A binder for large ribosomal subunit protein uL16m of Dictyostelium discoideum faced a mixed chemical problem. The site combined a β-strand, whose backbone offered hydrogen bonds, with a neighbouring helix and loops, and its aromatic and methionine side chains lay among charged ones. Covering such a surface means shielding nonpolar atoms from water without leaving polar groups unpartnered.

The target sequence was: MKIPNRQKFTKNHKRNLITKETRKTGLVLGNYGIKATETGYLKMKQMERIKGDLVKKLKDNMDIYFNFYPLFGLTNKGTARMGAGKGEVSEWYVLVKKGSIVVEFIKSRMTAGAMQKVIRYSANKWPIKVRMTQIKQGLYEKKI

The starting design, a minibinder of 93 residues, was: SSDLDRIKVKYKAKNGEEVEVTKRAIEYIEAFIKVFLGDPPDSKKLYFDEERDRYYFEFIKIDKDGNRLILRVYLDRKGNVIMVLFKKKKKDQ

Predicted structure:
Amino acid sequence: MKIPNRQKFTKNHKRNLITKETRKTGLVLGNYGIKATETGYLKMKQMERIKGDLVKKLKDNMDIYFNFYPLFGLTNKGTARMGAGKGEVSEWYVLVKKGSIVVEFIKSRMTAGAMQKVIRYSANKWPIKVRMTQIKQGLYEKKI
Amino acid sequence: SSDLDRIKVKYKAKNGEEVEVTKRAIEYIEAFIKVFLGDPPDSKKLYFDEERDRYYFEFIKIDKDGNRLILRVYLDRKGNVIMVLFKKKKKDQ
């Protein structure tokens, strides 16, 4: 008497392909930068205020790069809960991942201490925690 | 919404090729122009970056102090924004 068999169950998986594209956590062009130390959303108005603050505080002629890469933008559809019938508010924002460098400062002649003071002063305008980062020497990646 | 990703607008790049850009990307570009340039740009061009094999819009605005504001918005082949760079260069340096 035989037991009929079998069905072949195949299970597989998955392979997450994340290893090759996650190397973008270091400075690419700048000698100083602002690194996100947590993941969060940056609204367009928050970006505008941060940009204005940095431009005002730096006053000199260094190049400032805002770099959102990879970009994970989302639409935030509204908080139409005012109870006034309907009122949908739509706004744009980007997702900033922990470890990404959002701002780079190119050819800054400021000391690390002075740059850190500027960045710490702006930190309250960020909706996420950030910190200064600095390269140790001209070991730049050449691609953007 | 999926319409933001399905609706596309065609643009012609400087290399003569047409590039389709999603409505989502267009709305992001307009928001970034407002954030980084403040006013409508003085010029708008679509380039192909041969070295990196990708297209980008370049917007340039001269601010009231004579500084050059440069906004570049890079696109993937599907017409979505993948990277945004802003540069401010002081006048006559």

All structures and outcomes were computed rather than measured, by comparing predicted interfaces. In the starting model, the binder's first helix lay against target Met44, Met47 and Trp92, while its sixth strand paired with the backbone of target Phe66 and Phe68. Each round introduced one or more replacements into the best design so far, termed the reference.

In the first round, Phe86Ile made predicted binding deteriorate sharply. In the sixth strand, Phe86 had rested against target Lys51 and Phe66 and shared a backbone hydrogen bond with the latter. With isoleucine, the binder could not be placed reliably, which suggested that a smaller, β-branched side chain was a poor substitute for the ring.

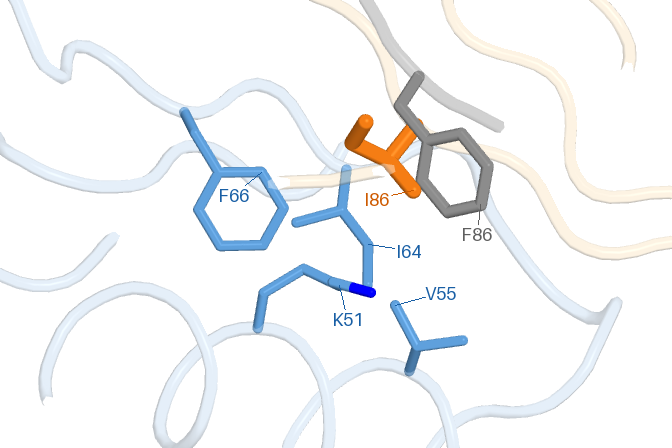
Phe86Ile is shown with the old side chain in gray, the new one in orange, and target Lys51, Val55, Ile64 and Phe66 in blue. Only one of the repeated predictions is pictured each time, with dashes for its possible hydrogen bonds; some don't hold up in repeat predictions, and the text doesn't count them.

The Tyr28Met variant of the second round was predicted to perform worse than the reference. From the first helix, tyrosine had touched target Met44 and Trp92 and hydrogen-bonded to the backbone of Leu74. Methionine kept Trp92 and reached target Leu71, but lacked that bond. The binder also shifted, and its Phe86 ceased to pack against target Phe66, so the cost may have been partly indirect.

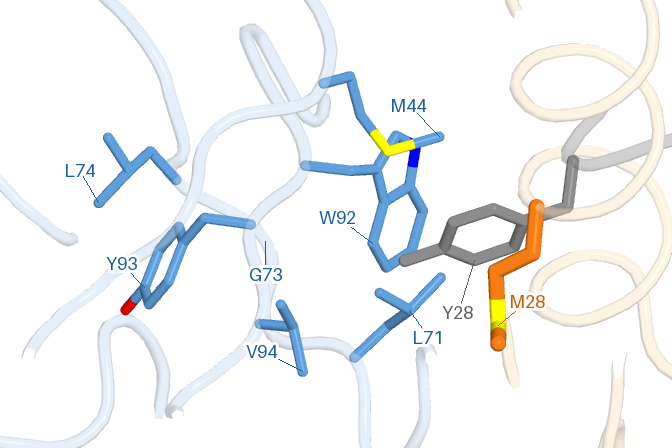
Tyr28Met is shown with target residues including Met44, Leu71, Leu74 and Trp92.

With Lys90Asn in the third round, the design was expected to bind much like the reference. This loop position exchanged contact with target Asn61 for packing and a hydrogen bond with Asp60. Gains and losses elsewhere may have balanced, and the replacement was not kept.

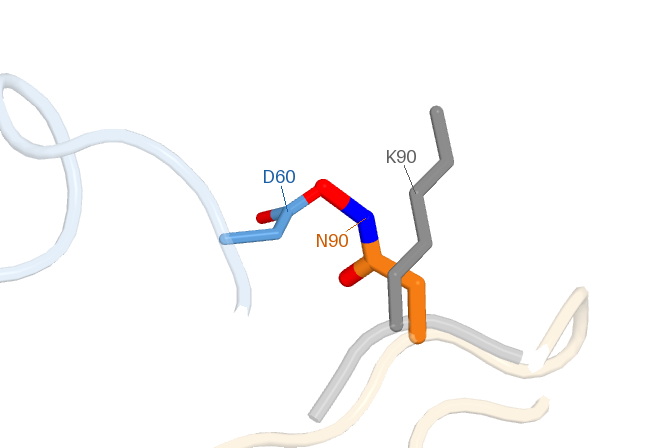
Lys90Asn is shown beside target Asp60, with the old binder superimposed on the new pose.

Modelling of Lys90Leu in the fourth round suggested a loss of affinity. Leucine extended the contact from target Asn61 to Asp60 and Met62, and its backbone bonded to Asp63. However, binder Phe32 parted from target Phe68 as the complex adjusted. Wider contact at the loop apparently did not repay changes elsewhere, and lysine stayed.

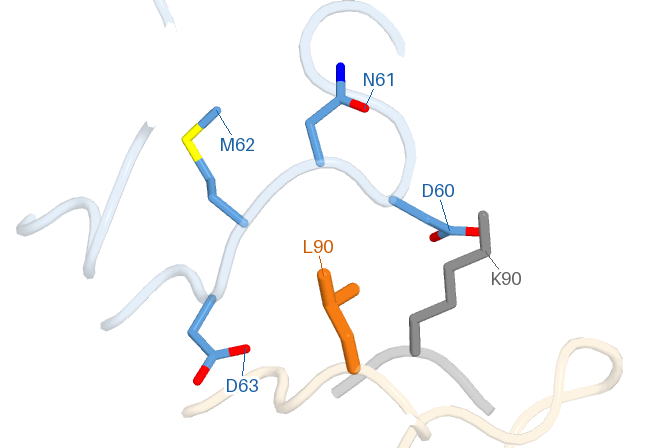
Lys90Leu is shown with target Asp60, Asn61, Met62 and Asp63.

In the fifth round, Lys88Arg left predicted binding essentially unchanged. The lysine, in the sixth strand, had only grazed the target. Arginine met target Val55, formed a salt bridge with Asp60 and paired its backbone with that of Asn61. These additions brought no evident benefit, perhaps because charged groups must shed water to pair, and the starting design remained the reference.

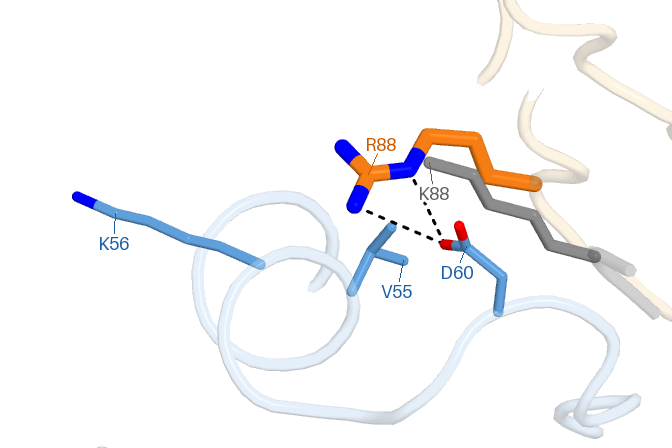
Lys88Arg is shown with target Val55, Lys56 and Asp60.

The Val35Arg variant of the sixth round performed far worse than the reference in the prediction. Valine had projected from the first helix against target Met44, Met47 and Glu48, whereas the variant had no dependable bound arrangement. Despite the nearby glutamate, a long, charged side chain probably could not be accommodated beside the methionines.

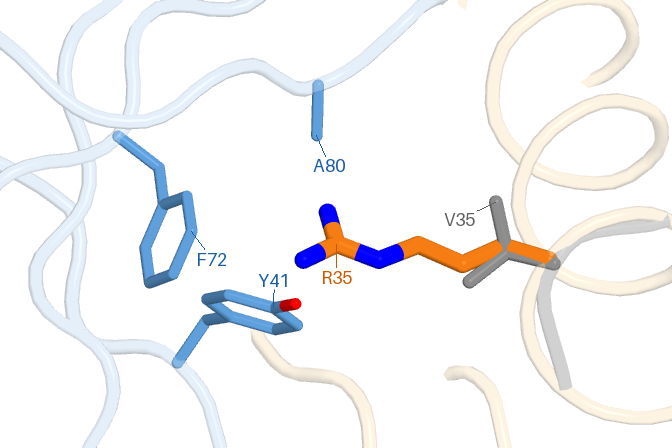
Val35Arg is shown with target Tyr41, Phe72 and Ala80, with the old binder superimposed on the new pose.

With Tyr28Met, Ile82Val and Lys87Ile together, the seventh round yielded a slightly stronger predicted binder, which became the reference. Met28 lay against target Pro70 and Trp92, giving up the tyrosine's contact with Met44 and its hydrogen bond. In the sixth strand, Val82 only brushed target Tyr69 and Pro70, where isoleucine had made a backbone bond with Leu71. Ile87 kept the lysine's contact with target Tyr65 but not Asp63. Since Tyr28Met alone had been unfavourable, the accompanying replacements presumably offset or altered its effect, but their contributions could not be separated.

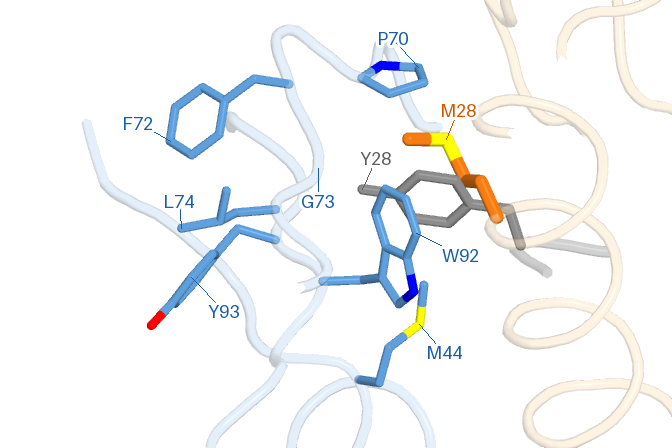
Tyr28Met is shown with target residues including Met44, Pro70, Leu74 and Trp92.

Upon Phe86Trp in the eighth round, modelling suggested a slight gain in affinity, and the replacement was carried forward. Tryptophan preserved the packing against target Lys51 and Phe66 as well as the backbone bond. In the adjusted complex, binder Phe32 regained target Phe68, and binder Asn67 bonded to target Asp60, although some helix contacts lapsed. Taken with the isoleucine result, this implied a preference for a broad aromatic face, which can cover both a ring and the aliphatic stem of a lysine.

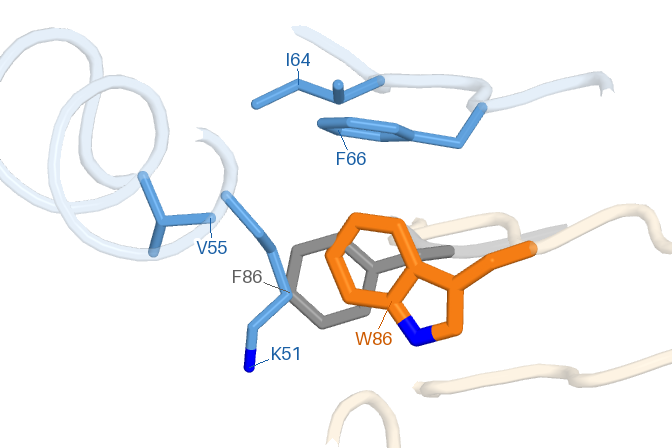
Phe86Trp is shown with target Lys51, Val55, Ile64 and Phe66.

The ninth round combined Glu27Met, Met28Tyr and Lys88Phe, and predicted binding deteriorated. In the first helix, Met27 settled against target Trp92, which glutamate had scarcely reached, and Tyr28 added hydrogen bonds to the target backbone from Leu74 to Asn76. In the reference, Lys88 had by now acquired a salt bridge with target Asp60 and a hydrogen bond to the backbone of Lys59. Phenylalanine lost both, while packing against target Val55, Lys59 and Ile64. That loss was a plausible cause, though this round could not isolate it, and none of the replacements was kept.

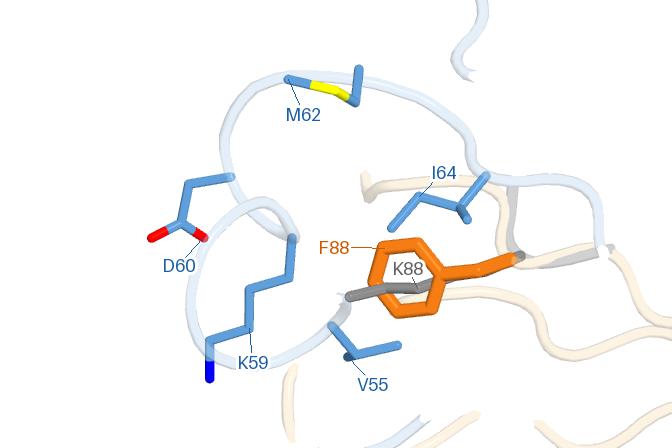
Lys88Phe is shown with target Val55, Lys59, Asp60, Met62 and Ile64.

The Leu4His variant of the tenth round was predicted to perform worse than the reference. In the binder's N-terminal loop, leucine had made only glancing contact with target Gly87 and Val89, and histidine was similarly marginal at Glu88. The binder shifted, but these local contacts did not explain the result.

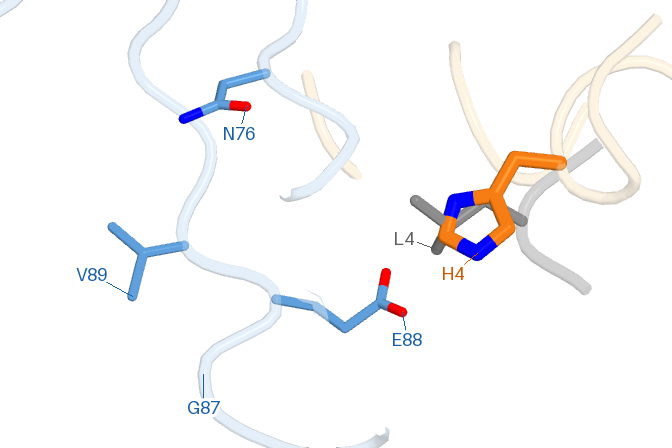
Leu4His is shown with target Asn76, Gly87, Glu88 and Val89.

With Ile87Val in the eleventh round, the design was expected to bind about as well as the reference. Both side chains rested against target Tyr65, so the additional carbon of isoleucine seemed to contribute little. Isoleucine remained in place.

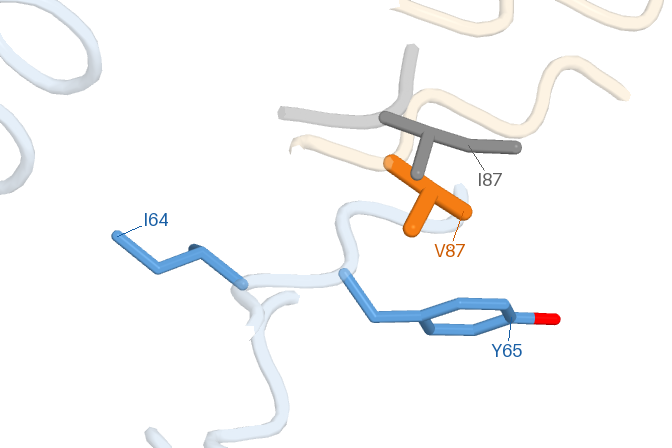
Ile87Val is shown with target Ile64 and Tyr65.

Modelling of Lys88Trp in the twelfth round indicated that the binder lost affinity. Like phenylalanine, tryptophan lay against target Val55, Lys59 and Ile64 and preserved the backbone pairing with Ile64, but forfeited the salt bridge with Asp60 and the hydrogen bond to Lys59. Since arginine had been tolerated in the earlier reference, positive charge appeared to suit this position better than aromatic bulk.

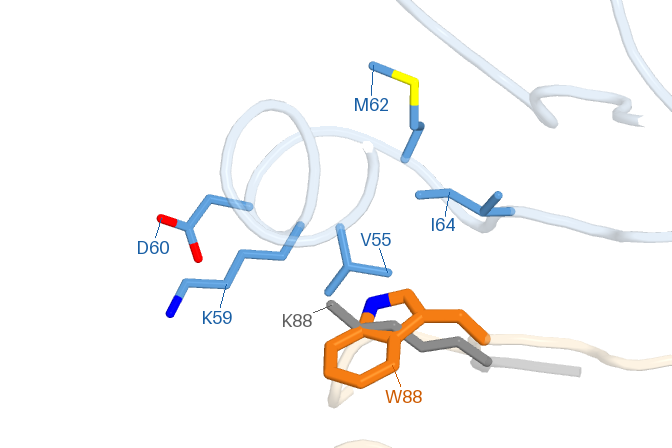
Lys88Trp is shown with target Val55, Lys59, Asp60, Met62 and Ile64.

In the thirteenth round, Glu51Gln left computed binding about the same and was not retained. The glutamate, in a binder loop, had no persistent partner on the target, and glutamine merely skimmed target Arg15. Charge at this peripheral position seemed to matter little.

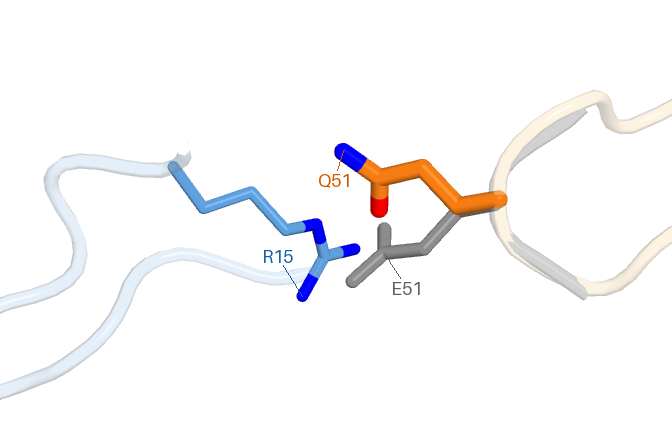
Glu51Gln is shown near target Arg15, with the old binder superimposed on the new pose.

The Val81Arg variant of the fourteenth round was predicted to perform far worse than the reference. Valine, in the loop preceding the sixth strand, had made no lasting target contact in that design. Arginine touched target Tyr69 and bonded to it through its own backbone, but the binder as a whole sat differently. The large, charged residue may have been incompatible with the previous arrangement.

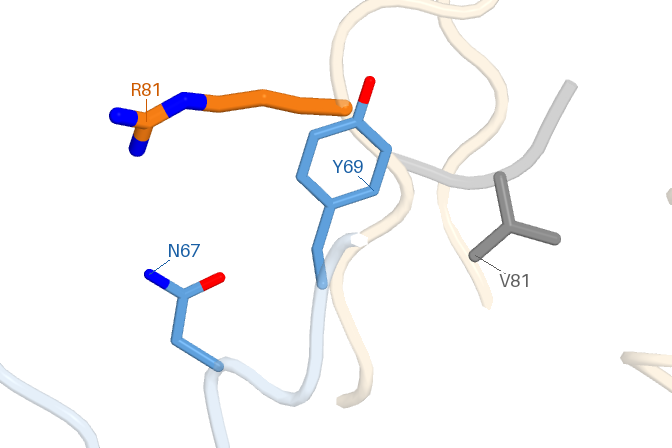
Val81Arg is shown with target Asn67 and Tyr69, with the old binder superimposed on the new pose.

With Leu85Asp, the fifteenth round produced a far weaker predicted binder. Leucine had extended from the sixth strand over target Tyr65 and Asn67, and no reliable complex emerged with aspartate. A carboxylate is costly to bury and aspartate is a poor strand former, so both packing and backbone pairing may have suffered.

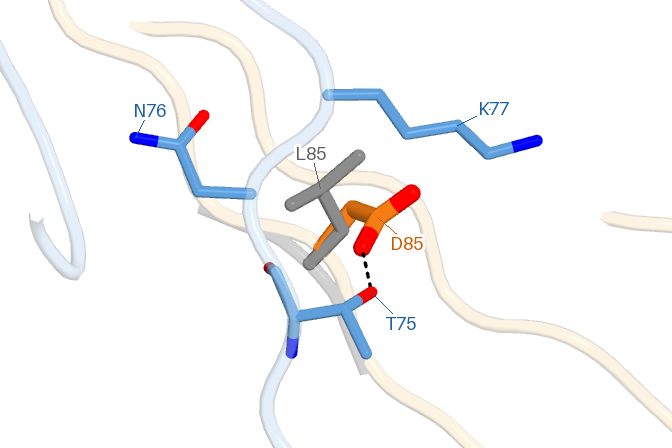
Leu85Asp is shown with target Thr75, Asn76 and Lys77, with the old binder superimposed on the new pose.

Upon Ile87Leu in the sixteenth round, modelling suggested that the binder gained affinity, and the variant became the reference. Leucine contacted target Tyr65 just as isoleucine and valine had, while a shift separated binder Phe36 from target Met47. The contacts alone did not account for the gain, although branching farther from the backbone may have allowed a better fit against the ring.

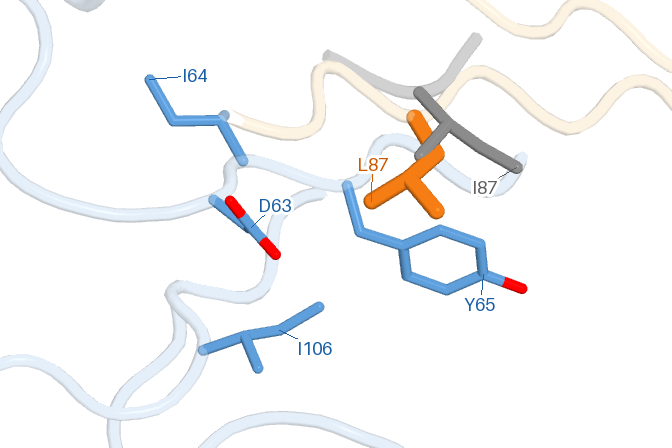
Ile87Leu is shown with target Asp63, Ile64, Tyr65 and Ile106.

This variant was the best overall and was predicted to bind far better than the starting design, from which it differed by Tyr28Met, Ile82Val, Phe86Trp and Lys87Leu.

Its sequence was: SSDLDRIKVKYKAKNGEEVEVTKRAIEMIEAFIKVFLGDPPDSKKLYFDEERDRYYFEFIKIDKDGNRLILRVYLDRKGNVVMVLWLKKKKDQ

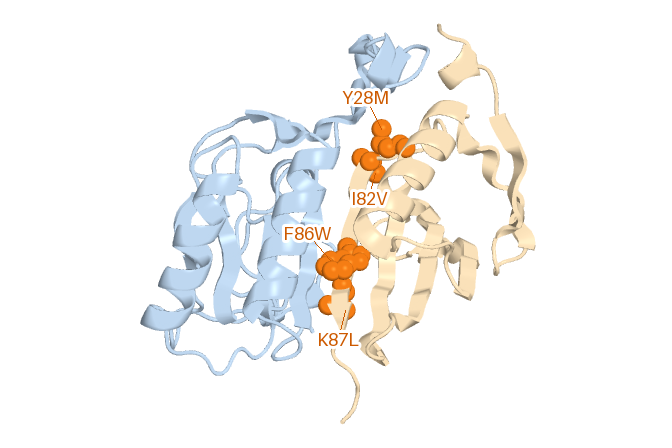
The final complex is shown with the target in pale blue, the binder in pale orange, and the side chains that differ from the start as orange spheres.

Overall, the predictions favoured a binder whose sixth strand paired, through Val84, Trp86 and Lys88, with the backbone of target Phe68, Phe66 and Ile64. Along that strand they favoured leucine at 85 over target Tyr65 and Asn67, a large aromatic at 86 against Lys51 and Phe66, leucine at 87 against Tyr65, and a positive side chain at 88 near Asp60. The binder's first helix supplied the other main surface, with Phe32 and Phe36 against target Phe68, compact Val35 beside target Met44, and Arg24, Met28 and Ala31 against target Trp92, although Met28 was accepted only in combination. Modest polar replacements were tolerated at binder loop positions 51 and 90. The predictions most strongly disfavoured arginine at 35 or 81, aspartate at 85 and isoleucine at 86, and also weighed against an aromatic at 88, leucine at 90 and histidine at 4.